Replacements in an antibody Fv against a DUF3870 protein

The target was a DUF3870 domain-containing protein from Clostridiaceae: MKRNKIFVSGYAKLPGGITATEVYTEIAMTAVLDRVTGKIYEIECTLVTNTAREYIKKLLAGRNIKDIDDMVKDIADNYFGIAKKAIIASLTNCYERYILITKSGNEDK

The starting Fv, with heavy chain (HC) and light chain (LC) each numbered sequentially: VH: QVQLVQSGAEVKKPGASVKVSCKASGYTFTDHYIHWVRQAPGQGLEWMGYIDLDDNETKYAQNFQDRVTMTRDTSISTAYMELSRLRSDDTAVYYCARSRYDYQPHGGLAYWGQGTTVTVSS VL: DIVMSQSPSSLSASVGDRVTITCKSSQSVYNEGFGGNYVAWYQQKPGKSPKLLIYWYAILASGVPDRFSGSGSGTDFTLTISSLQPEDFATYYCQQYGDYSTFGQGTKLEIK

All structures and binding outcomes here were computed, and none was measured experimentally.

Mutant 1. The replacements were R to Y at HC position 100, I to F at LC position 59 and S to T at LC position 62. HC R100 had formed salt bridges with target D69 and E107, LC I59 had rested against target E96 and E107, and LC S62 had hydrogen-bonded to target D108. The mutant was a much poorer predicted binder than the starting design, which remained the template. No reliable pose emerged, leaving the cause unresolved.

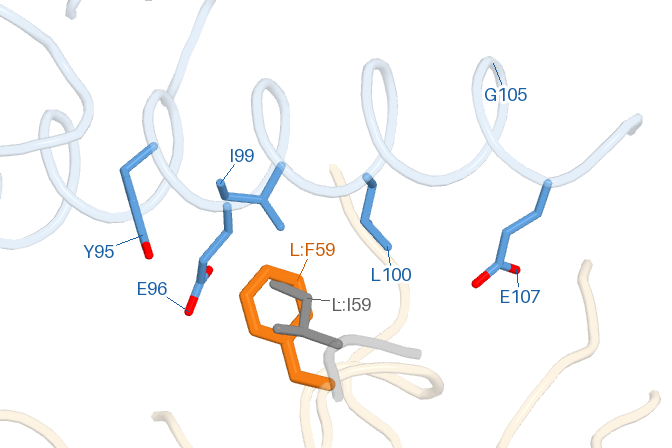
I to F at LC position 59 near target E96, L100 and E107, with the old side chain gray, the new one orange and target residues blue. Throughout, dashed lines are the polar contacts of just the one model drawn; some don't hold up in repeat predictions, and the text doesn't count them.

Mutant 2. D to E at HC position 55 was paired with I to F at LC position 59. The aspartate had made a salt bridge with target K85, and the isoleucine had touched target E96 and E107. A much poorer predicted binder resulted, and the template stayed. The pose was again uncertain. The shared phenylalanine may have been too bulky, although it was never tested alone.

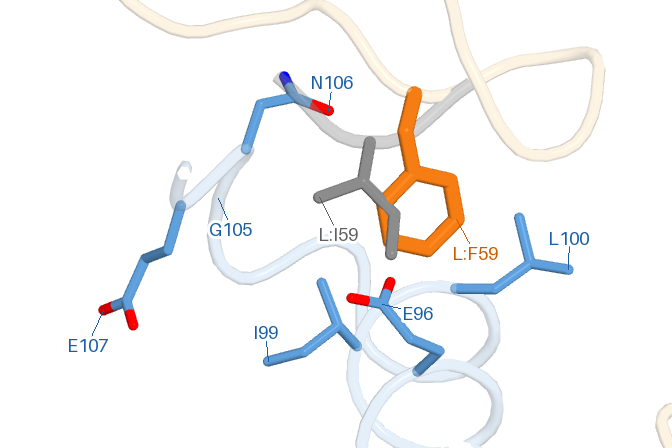
I to F at LC position 59, with target E96, I99, L100 and E107.

Mutant 3. This combined D to Y at HC position 31, F to Q at LC position 34 and L to I at LC position 60. HC D31 had paired with target K73, LC F34 had lain against target A12, and LC L60 had touched target N106 and shared a backbone hydrogen bond with G105. It was a better predicted binder and became the template. HC Y31 packed against target A76 and hydrogen-bonded to D77. LC Q34 bonded to the backbone of target Y11 and, through its own backbone, to N93 and R97. LC I60 added a backbone bond to target E107. The new hydrogen bonds plausibly outweighed the salt bridges lost at HC positions 31 and 57, but no single replacement could be credited.

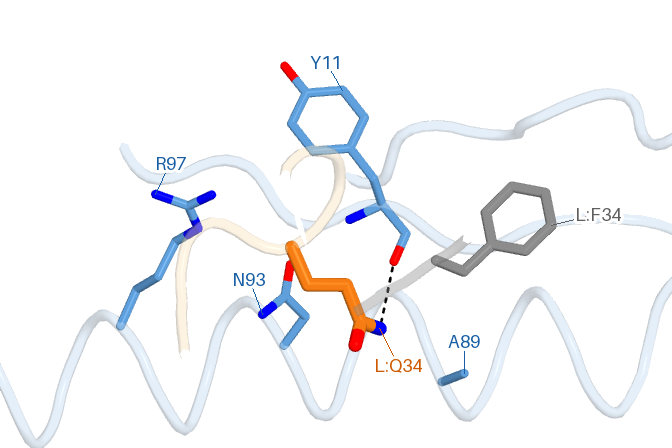
F to Q at LC position 34 near target Y11, N93 and R97, with the old binder superimposed on the new pose.

Mutant 4. Y to K at HC position 31 came with G to Y at LC position 35. HC Y31 had engaged target A76 and D77, while LC G35 had only grazed target R97. Predicted binding was about unchanged, so the template was kept. HC K31 merely brushed target K73, and LC Y35 leaned on target K13. A gain at one site may have offset a loss at the other.

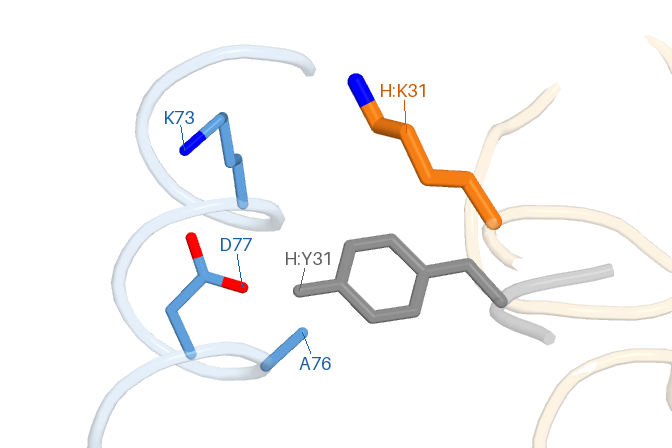
Y to K at HC position 31, with target K73, A76 and D77.

Mutant 5. The LC received A to W at position 58 and S to R at position 62. The alanine had scarcely reached target L100 and G105, and the serine had hydrogen-bonded to target E107 and D108. This much poorer predicted binder was dropped. LC W58 met target L100 and LC R62 formed salt bridges with target D69 and E107, but LC I59 and I60 lost their contacts with E107. The larger side chains may have displaced that target loop.

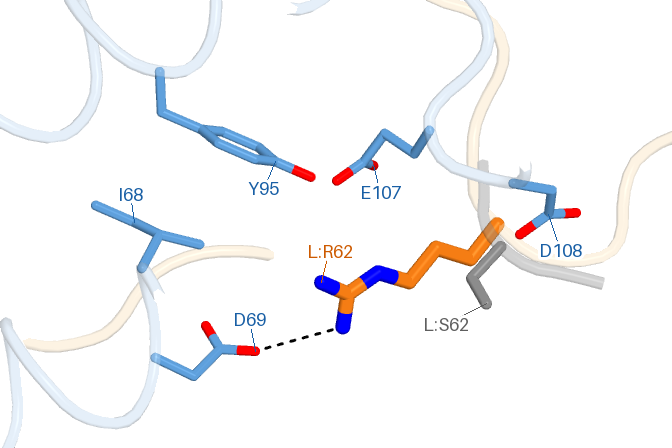
S to R at LC position 62, with target D69, E107 and D108.

Mutant 6. The sole replacement was I to S at LC position 59, where isoleucine had nestled against target E96, L100 and E107. The result was a much poorer predicted binder, and the template stood. The complex could not be modelled reliably. Serine probably removed nonpolar packing between the target's helix and loop. Together with the phenylalanine mutants, this suggested a need for a medium-sized aliphatic side chain.

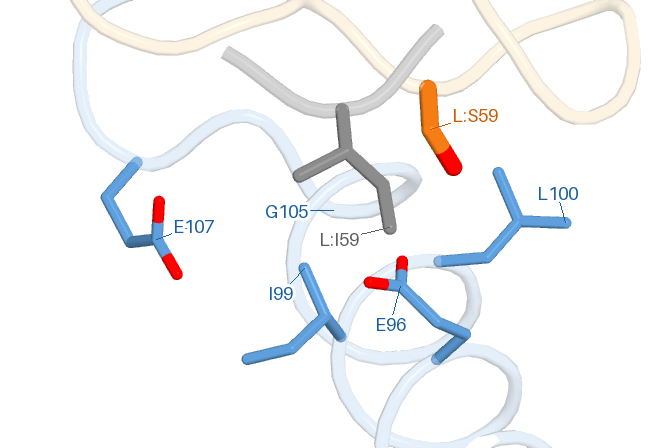
I to S at LC position 59, with target E96, L100 and E107.

Mutant 7. R to H at HC position 100 was tried alone, at the arginine that had bridged target D69 and E107. It gave a much poorer predicted binder and was not kept. Histidine made no stable target contact, and LC Y55 and I59 also let go of target E107. Arginine's reach and positive charge apparently held that glutamate where the LC could engage it.

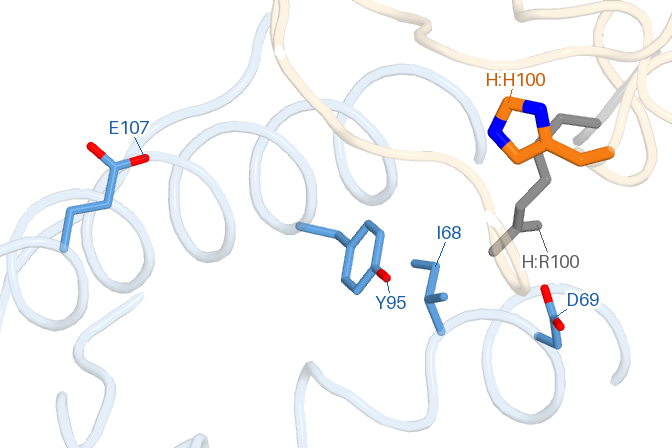
R to H at HC position 100, with target D69, Y95 and E107.

Mutant 8. The replacements were Y to W at HC position 33, R to K at HC position 100 and Y to D at LC framework position 55. HC Y33 had brushed target K85, HC R100 had paired with target D69 and E107, and LC Y55 had both touched and hydrogen-bonded to target E107. The template stayed, as this was a far poorer predicted binder. No dependable pose was found. Aspartate may have repelled target E107, and lysine may not have spanned both acids, but the effects were inseparable.

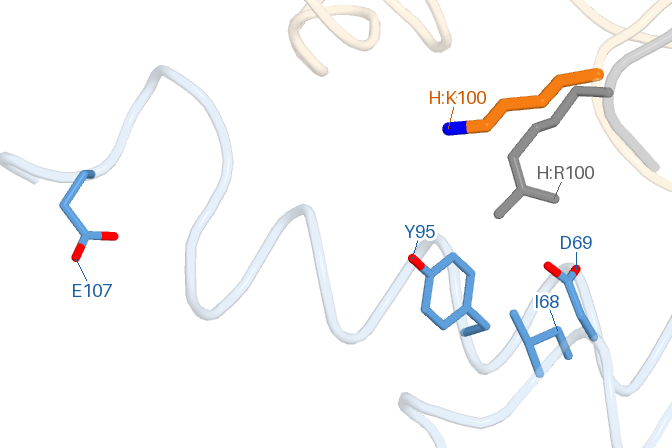
R to K at HC position 100, with target D69, Y95 and E107.

Mutant 9. G to L at LC position 33 altered a CDR-L1 residue that had only skimmed target Y11, E26, N93 and R97. This mutant was a better predicted binder and took over as the template. Leucine packed against Y11, A12 and E26 on the target's strands, probably covering surface that glycine had left exposed.

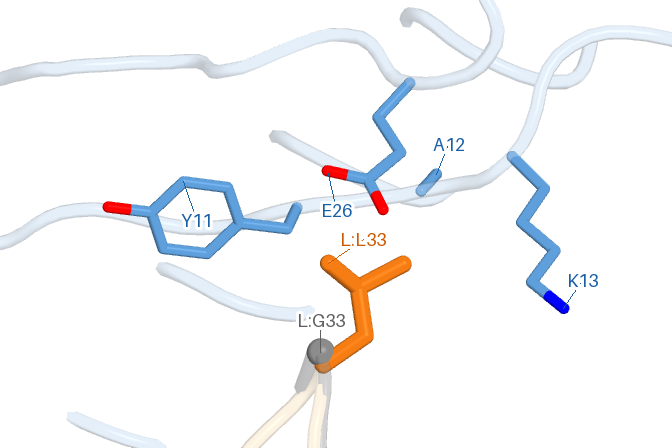
G to L at LC position 33, with target Y11, A12, K13 and E26.

Mutant 10. D to M at HC position 102 accompanied Q to K at LC position 34. The aspartate had made marginal contact with target V72 and I88, and the glutamine had hydrogen-bonded to target Y11, N93 and R97. Together they made a better predicted binder, and both entered the template. HC M102 settled against target V72 and K73, LC K34 preserved the glutamine's contacts, and HC D54 gained a salt bridge to target K85. Methionine plausibly suited this partly nonpolar helix face near acidic D69, though its contribution was not isolated.

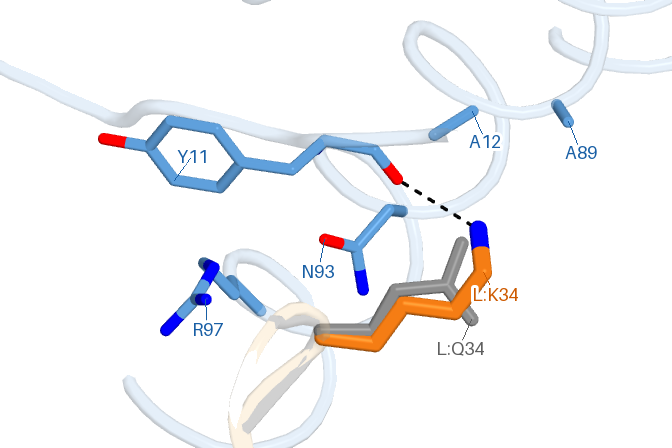
Q to K at LC position 34, with target Y11, N93 and R97.

Mutant 11. This carried Y to I at HC position 101, K to S at LC position 34 and S to I at LC position 62. HC Y101 had touched target T92 and hydrogen-bonded to E96. LC K34 had bonded to target Y11, N93 and R97, and LC S62 to target D108. It was a poorer predicted binder and was set aside. The hydrogen bonds to target E96, Y11 and D108 disappeared, as did the salt bridge from HC R100 to target E107. These polar losses likely added up.

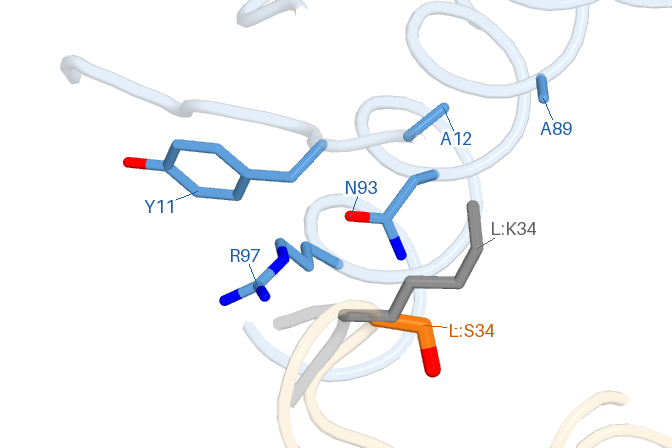
K to S at LC position 34, with target Y11, N93 and R97.

Mutant 12. T to Y at HC position 28 replaced a residue that had hardly reached target K73. The mutant was a comparable predicted binder, leaving the template unchanged. Tyrosine lay against that lysine and hydrogen-bonded to it, while HC D54 lost its salt bridge to target K85, perhaps an even trade.

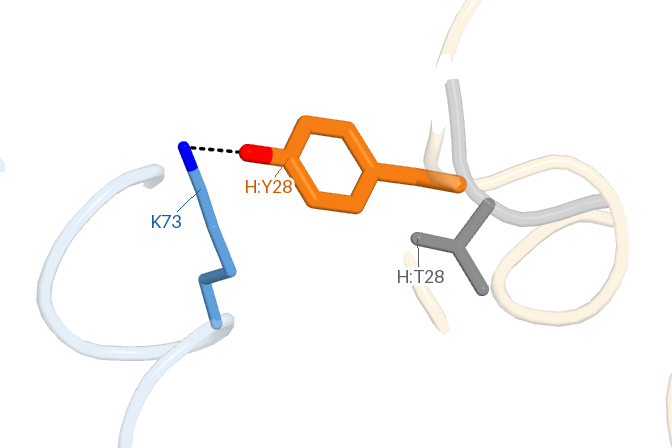
T to Y at HC position 28, with target K73.

Mutant 13. M to D at HC position 102 was combined with W to E at LC position 56. The methionine had covered target V72 and K73, and the tryptophan target E96. A poorer predicted binder emerged and was discarded. HC D102 made only glancing contacts, and LC E56 put a negative charge beside target E96. Lost packing and repulsion could both have contributed.

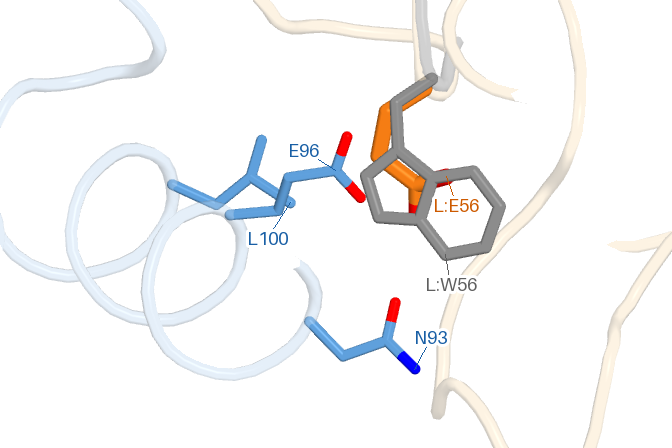
W to E at LC position 56, with target N93, E96 and L100.

Mutant 14. The HC received R to H at position 100 and Q to W at position 104. The arginine had bridged target D69 and E107, and the glutamine had touched target A89 and hydrogen-bonded to T92. This was a poorer predicted binder than the template, which was retained. Histidine again lacked a stable contact, and LC Y55 and I59 released target E107. HC W104 still touched target A89 but lacked the hydrogen bond. Given mutant 7, losing arginine was the likelier cause.

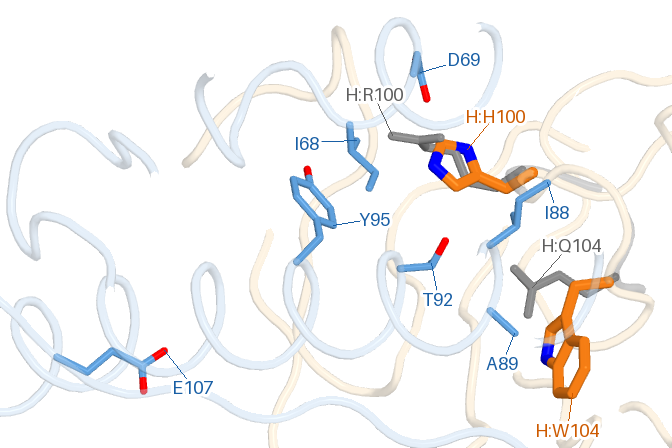
Q to W at HC position 104 and R to H at HC position 100, with target D69, A89, T92 and E107.

Mutant 15. D to R at HC position 52 reversed the charge of a residue that had paired with target K85. Predicted binding stayed about level, and the template was kept. Arginine sat near the like-charged lysine, while LC D66 gained a salt bridge to target K109. The contacts did not clearly explain this tolerance, though HC D54 and D55 may have sufficed for target K85.

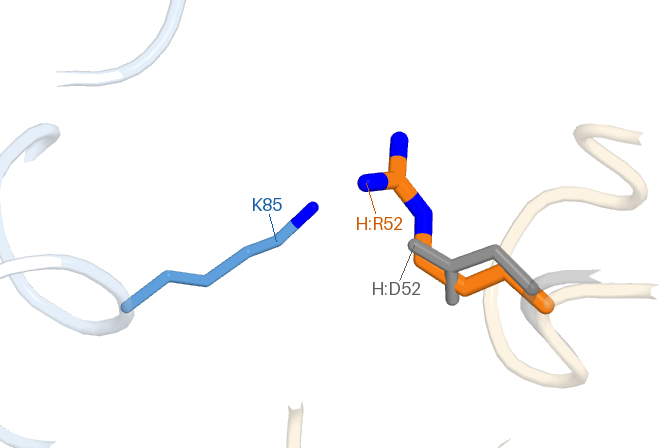
D to R at HC position 52, with target K85.

The best design was mutant 10, which differed from the start at HC Y31 and M102 and at LC L33, K34 and I60. It was a much better predicted binder than the starting Fv, with a confidently modelled interface.

Its sequence was: VH: QVQLVQSGAEVKKPGASVKVSCKASGYTFTYHYIHWVRQAPGQGLEWMGYIDLDDNETKYAQNFQDRVTMTRDTSISTAYMELSRLRSDDTAVYYCARSRYMYQPHGGLAYWGQGTTVTVSS VL: DIVMSQSPSSLSASVGDRVTITCKSSQSVYNELKGGNYVAWYQQKPGKSPKLLIYWYAIIASGVPDRFSGSGSGTDFTLTISSLQPEDFATYYCQQYGDYSTFGQGTKLEIK

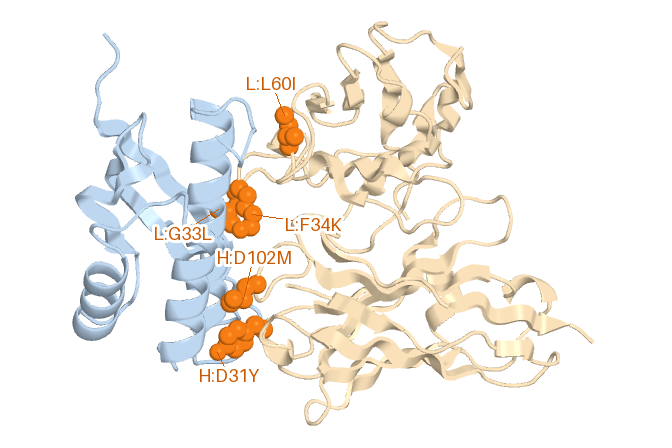
The whole final complex, with the target pale blue, the binder pale orange and side chains that differ from the start as orange spheres.

The predictions most clearly favored arginine at HC 100 to bridge target D69 and E107, isoleucine at LC 59 against target E96, L100 and E107, and leucine at LC 33 on the target's strands. Evidence from combined replacements also favored tyrosines at HC 31, HC 101 and LC 55 for hydrogen bonds to target acids, nonpolar methionine at HC 102, a long hydrogen-bond donor at LC 34 and small, polar serine at LC 62. Aspartates in CDR-H2 surrounded target K85, although HC D52 appeared dispensable. The predictions disfavored histidine at HC 100 and serine at LC 59 and, less certainly, acids at LC 55 or 56 and added bulk at LC 58, 59 or 62.